Changes to a nanobody designed against bacterial thioredoxin

The target was bacterial thioredoxin: MASPLIVTLTQQNFEQEVLKSSTPILVDFWATWCGPCKMIAPLLDELAQEYEGRVRIGKVDVDQESQLAVQYGVQAIPTLLLFKDGQVIGQLVGAKGKRDIQALMDRALS

The starting nanobody, numbered sequentially along its chain, was: QVQLQESGGGLVQAGGSLRLSCTTSGFTSNRYSISWFRQAPGEEREFVGAIDWSGSSTDYADSVKGRFTISRDNAKNTFYLQMNSLKTEDTAVYYCARLRWSGYMITIPVWGQGTQVTVSS

Backbone model:
Amino acid sequence: MASPLIVTLTQQNFEQEVLKSSTPILVDFWATWCGPCKMIAPLLDELAQEYEGRVRIGKVDVDQESQLAVQYGVQAIPTLLLFKDGQVIGQLVGAKGKRDIQALMDRALS
Amino acid sequence: QVQLQESGGGLVQAGGSLRLSCTTSGFTSNRYSISWFRQAPGEEREFVGAIDWSGSSTDYADSVKGRFTISRDNAKNTFYLQMNSLKTEDTAVYYCARLRWSGYMITIPVWGQGTQVTVSS
Repeated sequence: MASPLIVTLTQQNFEQEVLKSSTPILVDFWATWCGPCKMIAPLLDELAQEYEGRVRIGKVDVDQESQLAVQYGVQAIPTLLLFKDGQVIGQLVGAKGKRDIQALMDRALS
Repeated sequence: QVQLQESGGGLVQAGGSLRLSCTTSGFTSNRYSISWFRQAPGEEREFVGAIDWSGSSTDYADSVKGRFTISRDNAKNTFYLQMNSLKTEDTAVYYCARLRWSGYMITIPVWGQGTQVTVSS
């Protein structure tokens, strides 16, 4: 069960939830059949709680939202893109540890 | 450029069997696996099973273990999904995909049209 703090992102809400967000947001591109994506999902649940109010977390299912994956050049999953003020300011490709994901999210706070 | 073509779908009664084929072209590396997926209308795409590049290691979703078998015909660049003891819940469009797995990531496949399997009660 995904954390209620994590935003489900679709083609329809991406502009409002990500591009026009006043709060930085980490966007996880994933799929239900992706083992490495499942490895980091619990870490994202923890981090959503730890960064509540400072950096949001959202998820894009690449099977449902293929145009978003294409638009941002996502060719492998999981891919984490960090958005601040409507622009990508960092990324991680592949399943990484909590420390690496924290370091990425902290870029939005400096 | 890798081209994958699924075929062999059709209508079958529950308890019956069907064999799907996945014919590959342009396969350029023995580091990939061939994986079968399925998607029923309104449902998310679901992993069914995979066979590694050598043909010696297979993996299956729990819902199909013991009923489905993946195999490879080395001479024909063709992979098969043998589906036995079919159930109505197996009704779906079936896709084969080439995946490159690492411990860290999976490349996003380009999905084809698939082949429809309809299991009637």

All structures and effects on binding described here were predicted by computation, and none was measured.

The first design carried Ile108Asn, in the binder's CDR3 loop. Relative to the starting nanobody, its parent, predicted affinity was sharply lowered. Ile108 had rested against the target's Val62, Val74, Gln75, Ala76 and Ile77, with a hydrogen bond between its backbone and that of Gln75. With asparagine there, the binder could not be placed on the target with confidence. A polar amide was probably a poor match for this largely nonpolar patch, and the change was dropped.

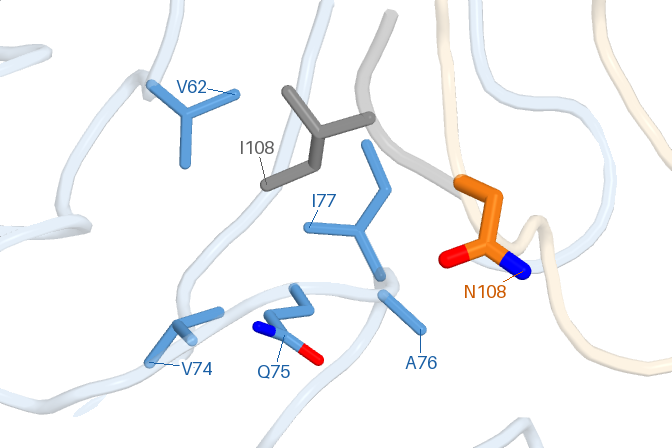
Ile108Asn laid onto the parent's pose, with the old side chain in gray, the new one in orange, and target residues Val62, Val74, Gln75, Ala76 and Ile77 in blue. In every panel, a dashed line is a polar contact in that particular model; the text counts only contacts that most of the models share.

Against the target, the Ile108Trp form was predicted to perform far worse than the parent. Isoleucine's fit against the target's Val62, Val74 and Ile77 gave way to an uncertain pose. Tryptophan is hydrophobic too, so the likely trouble was size, with a broad, rigid ring needing more room than the patch offered. The parent was kept.

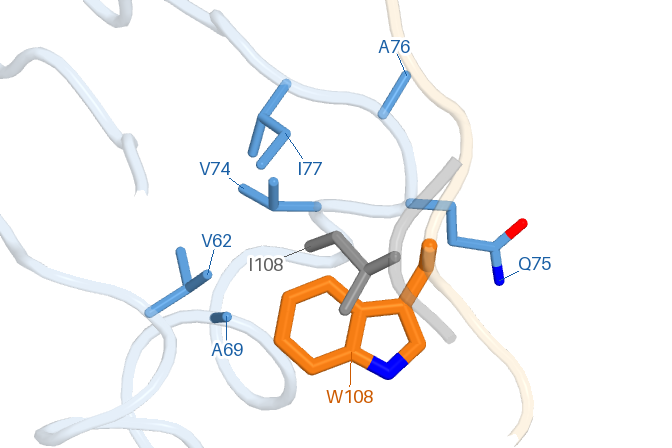
Ile108Trp with target residues Val62, Ala69, Val74, Gln75, Ala76 and Ile77.

The computed consequence of Thr107Ile together with Ile108Val was weakened binding. At CDR3 position 107, threonine and isoleucine alike only grazed the target's Gln75 and Ala76. Val108 held the backbone hydrogen bond to Gln75 and still lay against Gln75, Ala76 and Ile77, but, being a carbon shorter, it no longer reached Val62 or Val74. That may have left the patch underfilled, although the loss could not be assigned to either change alone. Neither was retained.

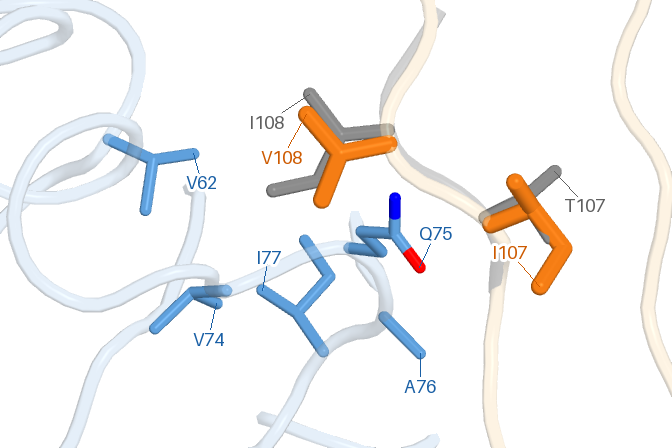
Thr107Ile and Ile108Val with target residues Val62, Val74, Gln75, Ala76 and Ile77.

Met105Val gave essentially no change in predicted binding. This CDR3 methionine had touched the target's Ala76. Valine touched both Ala76 and Gly94, while the neighboring binder residue Ile106 lost its contact with the target's Trp33. A shorter nonpolar side chain seemed adequate here, perhaps because the gain and loss offset each other. Methionine stayed in the parent.

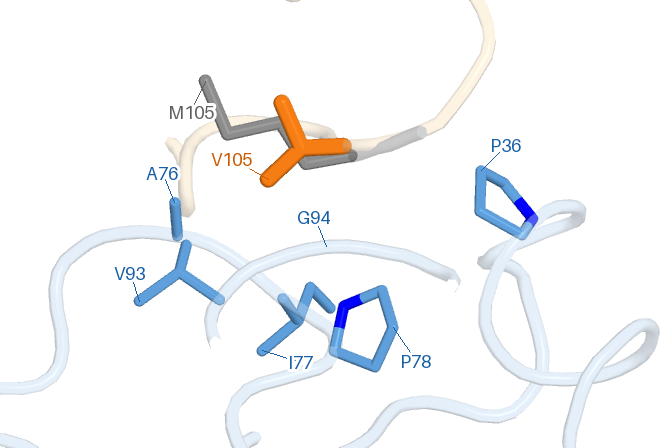
Met105Val with nearby target residues, including Ala76, Pro78 and Gly94.

Ile106Lys was worth a look, because it severely impaired modelled binding. In the parent, this CDR3 isoleucine sat against the target's Trp33, Cys34 and Pro36 and made a backbone-to-backbone hydrogen bond with Ile77. The lysine design had no reliable pose and was set aside. Burying a long, charged side chain on that nonpolar surface would presumably strip water from the charge without supplying a partner for it.

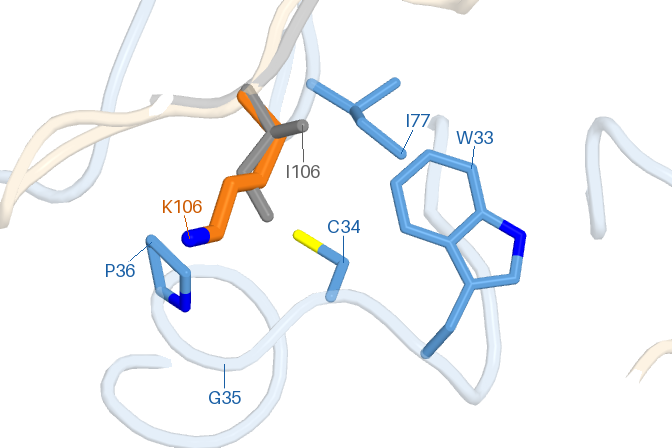
Ile106Lys with target residues Trp33, Cys34, Gly35, Pro36 and Ile77.

The next design carried Tyr104Lys, also in CDR3. Relative to the parent, its expected affinity was neither clearly raised nor lowered. Tyr104 had met the target through a hydrogen bond between its backbone and that of Ala95. Lysine preserved the bond and added some packing against Ala95. A main-chain bond can survive a very different side chain, which probably explained the tolerance. The change was not adopted.

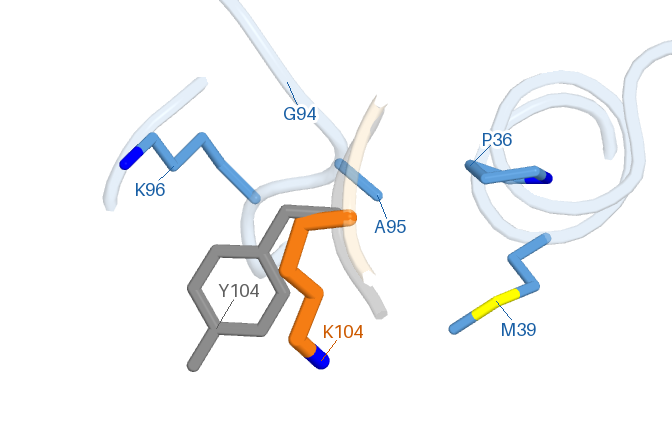
Tyr104Lys with target residues Pro36, Met39, Gly94, Ala95 and Lys96.

Against the target, the Tyr104Trp form was computed to perform on a par with the parent. Like lysine, tryptophan kept the backbone hydrogen bond and leaned on the target's Ala95. That both a flexible cation and a large aromatic ring were accepted suggested a fairly open position, where extra packing counted for little. The parent stayed as it was.

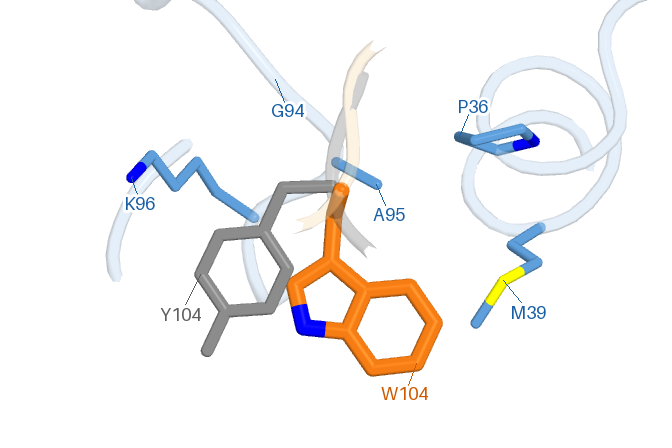
Tyr104Trp with target residues Pro36, Met39, Gly94, Ala95 and Lys96.

The predicted consequence of Pro109Trp was greatly weakened binding. Pro109, near the end of CDR3, had lain against the target's Trp33, and after the change no dependable pose emerged. The much larger side chain may have crowded Trp33 or pushed the binder's adjacent Ile108 out of place. Proline was kept.

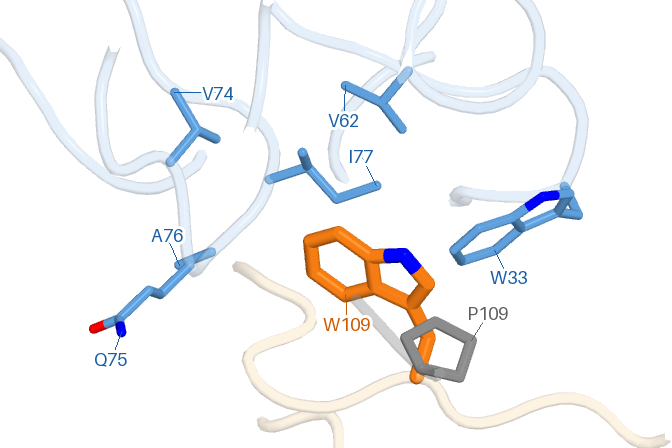
Pro109Trp with nearby target residues, including Trp33, Val62 and Ile77.

Ile108Asp gave a far worse binder in the prediction. Where isoleucine had covered the target's Val62, Val74 and their neighbors, aspartate left the whole pose in doubt, and the design was discarded. As with asparagine, polarity was the likely cause, here with the added cost of pressing a negative charge against hydrocarbon side chains.

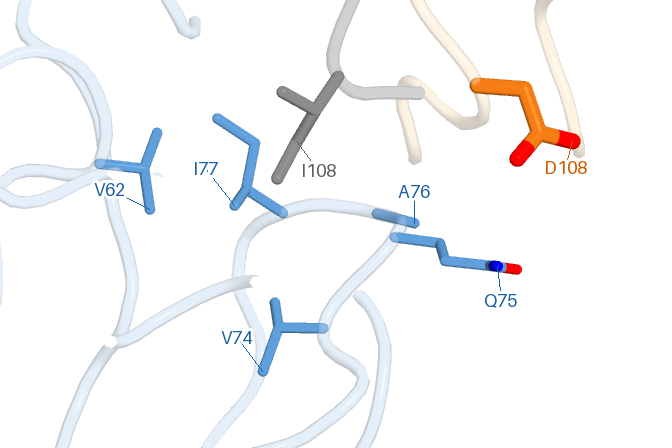
Ile108Asp laid onto the parent's pose, with target residues Val62, Val74, Gln75, Ala76 and Ile77.

Ser29Asp was worth a look, because it improved predicted binding. Position 29 lay in CDR1, and neither serine nor aspartate made lasting contact with the target. Elsewhere, the target's Asp63 lost both its salt bridge with the binder's framework Arg45 and its hydrogen bond with the binder's Trp111. The contacts did not explain the gain. This design became the parent.

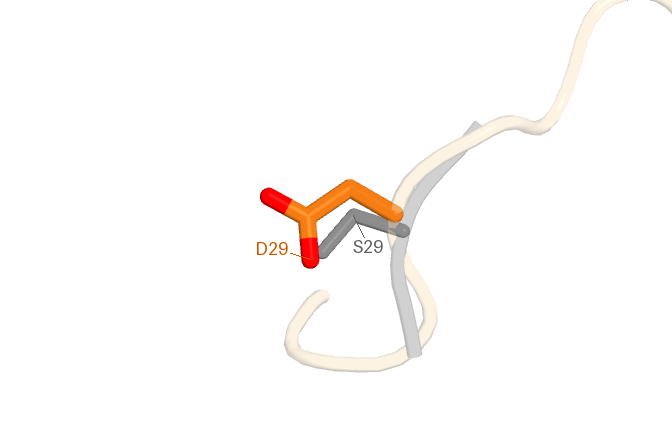
Ser29Asp, with the earlier binder laid onto the new pose and no target residue near enough to be drawn.

Ile106Val was tried next. Relative to the parent, which now carried Asp29, modelled affinity was raised. Valine kept isoleucine's contacts with the target's Trp33 and Cys34 and the backbone hydrogen bond to Ile77, but it packed against Ile77 in place of Pro36. The binder's Trp101 also came to rest on Trp33. A smaller side chain that was still branched and nonpolar may have let CDR3 settle more snugly around that target ring. The change was carried forward.

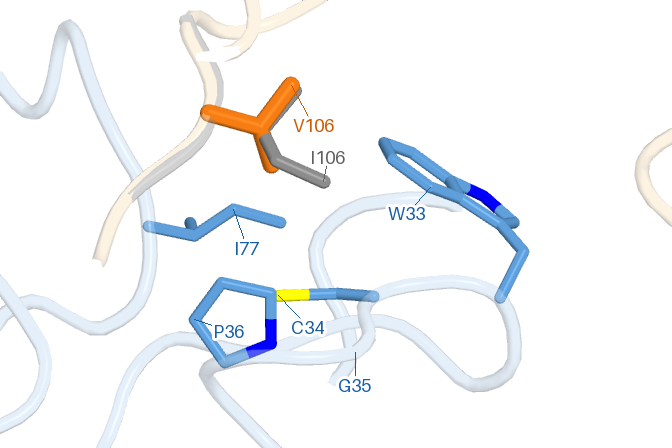
Ile106Val with target residues Trp33, Cys34, Gly35, Pro36 and Ile77.

Against the target, the form with Gly103Pro and Tyr104Asp was predicted to perform better than the parent. Proline, like glycine before it, only brushed the target's Pro36. Asp104 kept the backbone hydrogen bond to Ala95, gave up the packing that tyrosine had made on Ala95 in this parent, and formed a salt bridge with the target's Lys96. Proline might have stiffened CDR3 in a suitable shape, and the charge pair might have helped, but this design did not separate the two. Both changes joined Asp29 and Val106 in the new parent.

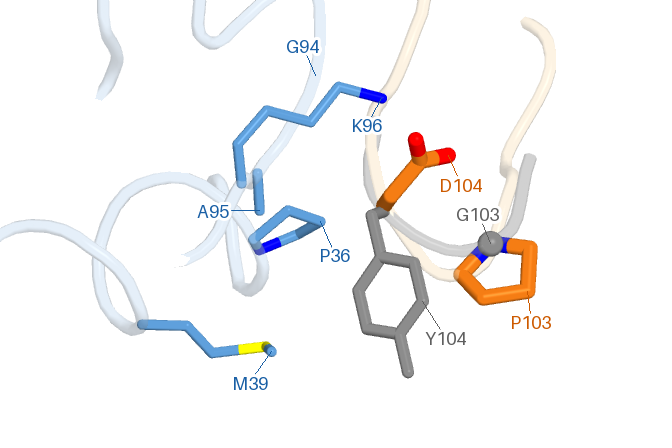
Gly103Pro and Tyr104Asp with target residues Pro36, Met39, Gly94, Ala95 and Lys96.

The computed consequence of Thr107Ile on its own was much weaker binding. Either side chain only skimmed the target's Gln75 and Ala76, but contacts shifted along the loop. The binder's Trp101 left the target's Trp33, and Val106 moved its packing from Ile77 to Pro36, while Asp104 gained packing on Ala95 and Ile108 on Ile77. Threonine therefore seemed to matter indirectly, perhaps because its hydroxyl or smaller size supported the shape of CDR3. It was retained.

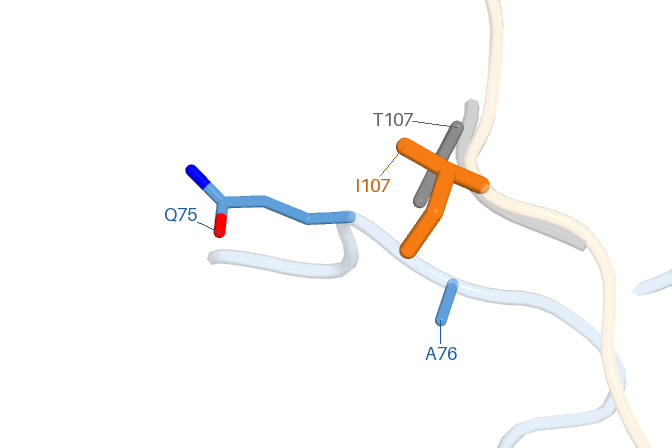
Thr107Ile with target residues Gln75 and Ala76.

Thr107Ile combined with Ile108Leu gave a far worse predicted binder. Position 107 remained at the fringe of the target's Gln75 and Ala76. Leu108 kept the backbone hydrogen bond to Gln75 and the packing on Val74 and Gln75, but exchanged Val62 for Ile77. Once more the binder's Trp101 came off Trp33 and its Val106 shifted to Pro36. The resemblance to the previous design suggested that Ile107 was enough to account for the loss. Neither change was kept.

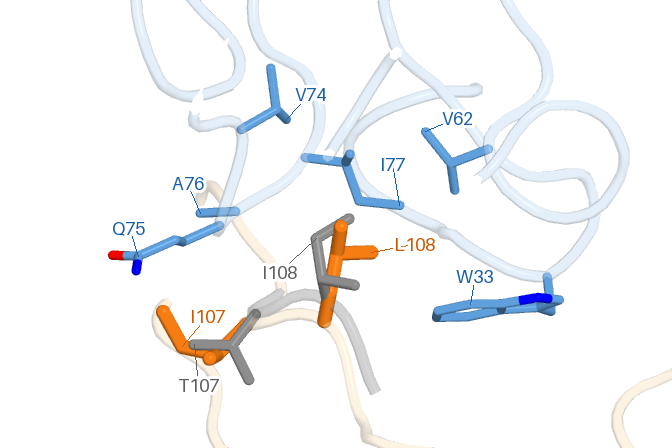
Thr107Ile and Ile108Leu with target residues Trp33, Val62, Val74, Gln75, Ala76 and Ile77.

Asp104Thr was worth a look, because it hardly moved expected binding. Threonine lost the salt bridge to the target's Lys96 and preserved the backbone hydrogen bond to Ala95. The charge pair thus appeared dispensable, which hinted that the earlier gain owed more to Pro103 or to the removal of tyrosine. The parent kept aspartate.

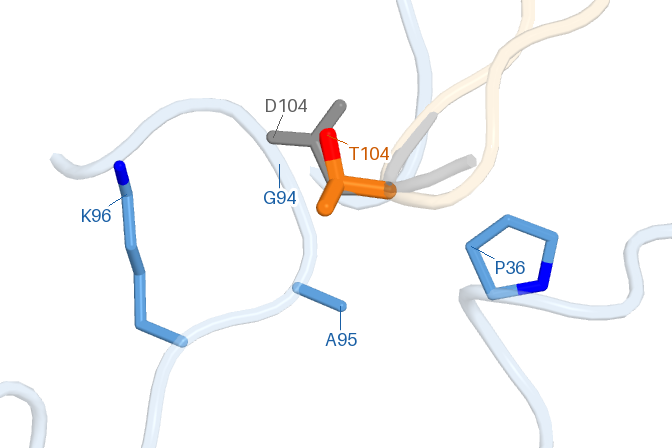
Asp104Thr with target residues Pro36, Gly94, Ala95 and Lys96.

Another design carried Asp104Glu. Relative to the parent, its predicted affinity was about level. Glutamate had the same charge on a longer arm, yet it did not reproduce aspartate's salt bridge with the target's Lys96. The backbone hydrogen bond to Ala95 persisted, as it had with every residue tried here, and was probably this position's main contribution. The change was not taken up.

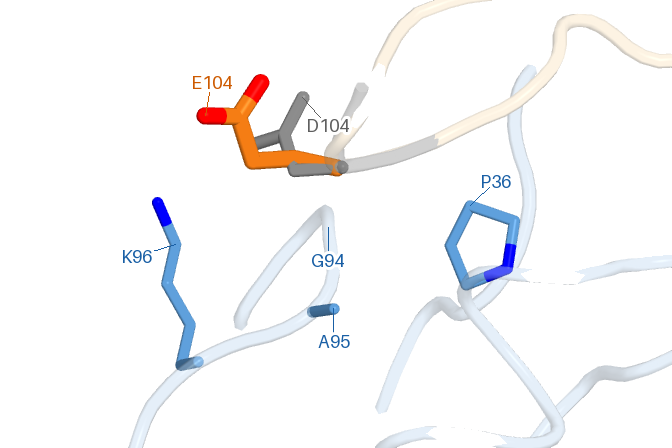
Asp104Glu with target residues Pro36, Gly94, Ala95 and Lys96.

Against the target, the Ile108Leu form was modelled as performing on a par with the parent. Leucine kept isoleucine's packing on the target's Val62, Val74 and Gln75, held the backbone hydrogen bond to Gln75, and also reached Ile77. The patch apparently accepted an aliphatic side chain of the same size with different branching. This also pointed to Thr107Ile as the cause of the loss when the two had been combined. Isoleucine remained at 108.

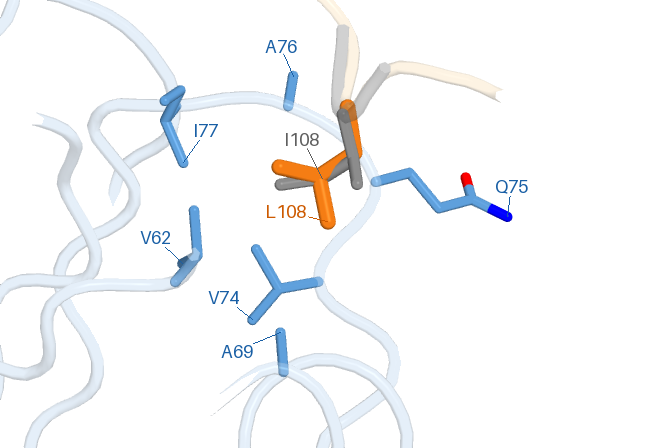
Ile108Leu with target residues Val62, Ala69, Val74, Gln75, Ala76 and Ile77.

The predicted consequence of Ser102Leu with Thr107Ile was weakened binding. Before and after, these CDR3 positions made only glancing contact, 102 with the target's Pro36 and 107 with Gln75 and Ala76. Among their binder neighbors, Val106 lost its packing on Ile77, Ile108 slid from Val62 toward Ala76 and Ile77, and Asp104 gained packing on Ala95. The loss was milder than with Thr107Ile alone, and the binder's Trp101 stayed on Trp33, so Leu102 may have partly compensated. The design was dropped.

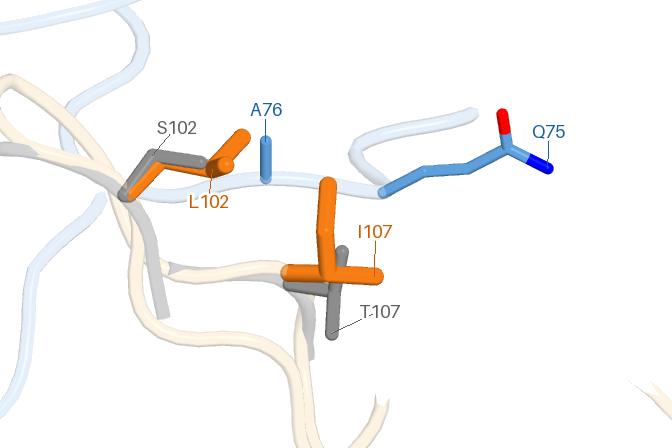
Ser102Leu and Thr107Ile with target residues Gln75 and Ala76.

Thr28Ile with Pro109Gly gave no appreciable change in computed binding. Position 28, in CDR1, had no persistent target contact in either form. Glycine gave up proline's contact with the target's Trp33, while the binder's Val106 lost its packing on Ile77 and its Ile108 drew away from Val62 and Val74. Meanwhile, the framework's Arg45 settled against the target's Trp33 and Asp63 and regained its salt bridge with Asp63, which may have balanced those losses. Proline was evidently replaceable in this pairing, but the parent was kept.

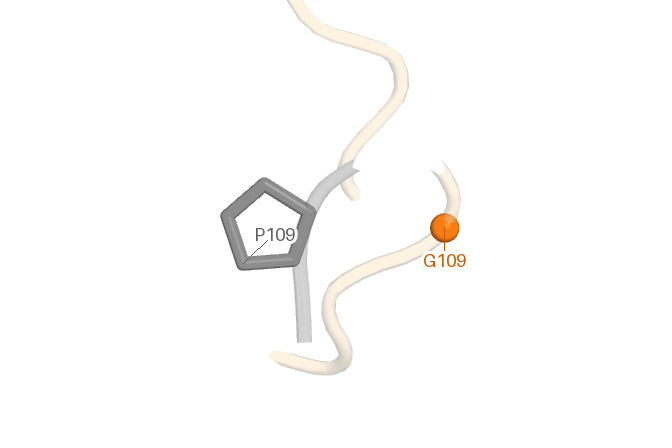
Pro109Gly, with the earlier binder laid onto the new pose and no target residue near enough to be drawn.

The best design overall carried Ser29Asp, Gly103Pro, Tyr104Asp and Ile106Val. It was predicted to bind far better than the starting nanobody, and its interface was modelled with confidence. Its sequence was: QVQLQESGGGLVQAGGSLRLSCTTSGFTDNRYSISWFRQAPGEEREFVGAIDWSGSSTDYADSVKGRFTISRDNAKNTFYLQMNSLKTEDTAVYYCARLRWSPDMVTIPVWGQGTQVTVSS

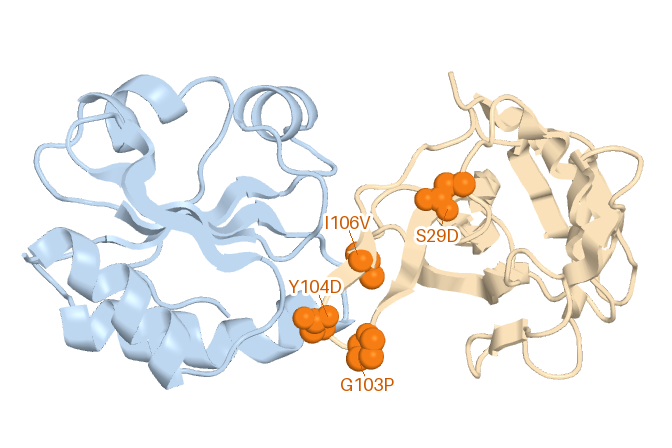
The whole final complex, with the target in pale blue, the binder in pale orange, and the side chains that differ from the start as orange spheres.

Taken together, the predictions favored a binder whose CDR3 backbone paired with the target's loops, through hydrogen bonds from position 104 to Ala95, 106 to Ile77 and 108 to Gln75. They also favored a nonpolar surround for the target's Trp33, supplied in the best design by the binder's Phe37, Leu99, Trp101, Val106, Pro109 and Trp111. Position 108 did best with a medium aliphatic side chain, isoleucine or leucine, against the target's Val62 and Val74. Position 106 called for a compact hydrophobic one, with valine ahead of isoleucine, and threonine was preferred to isoleucine at 107 despite its slight contact. Position 104 accepted charged, polar and aromatic residues, and 105 took methionine or valine. Asp29 helped for no evident structural reason, and Pro103 with Asp104 helped as a pair. The predictions argued against polar, charged or very bulky residues at 108, lysine at 106, tryptophan at 109 and isoleucine at 107.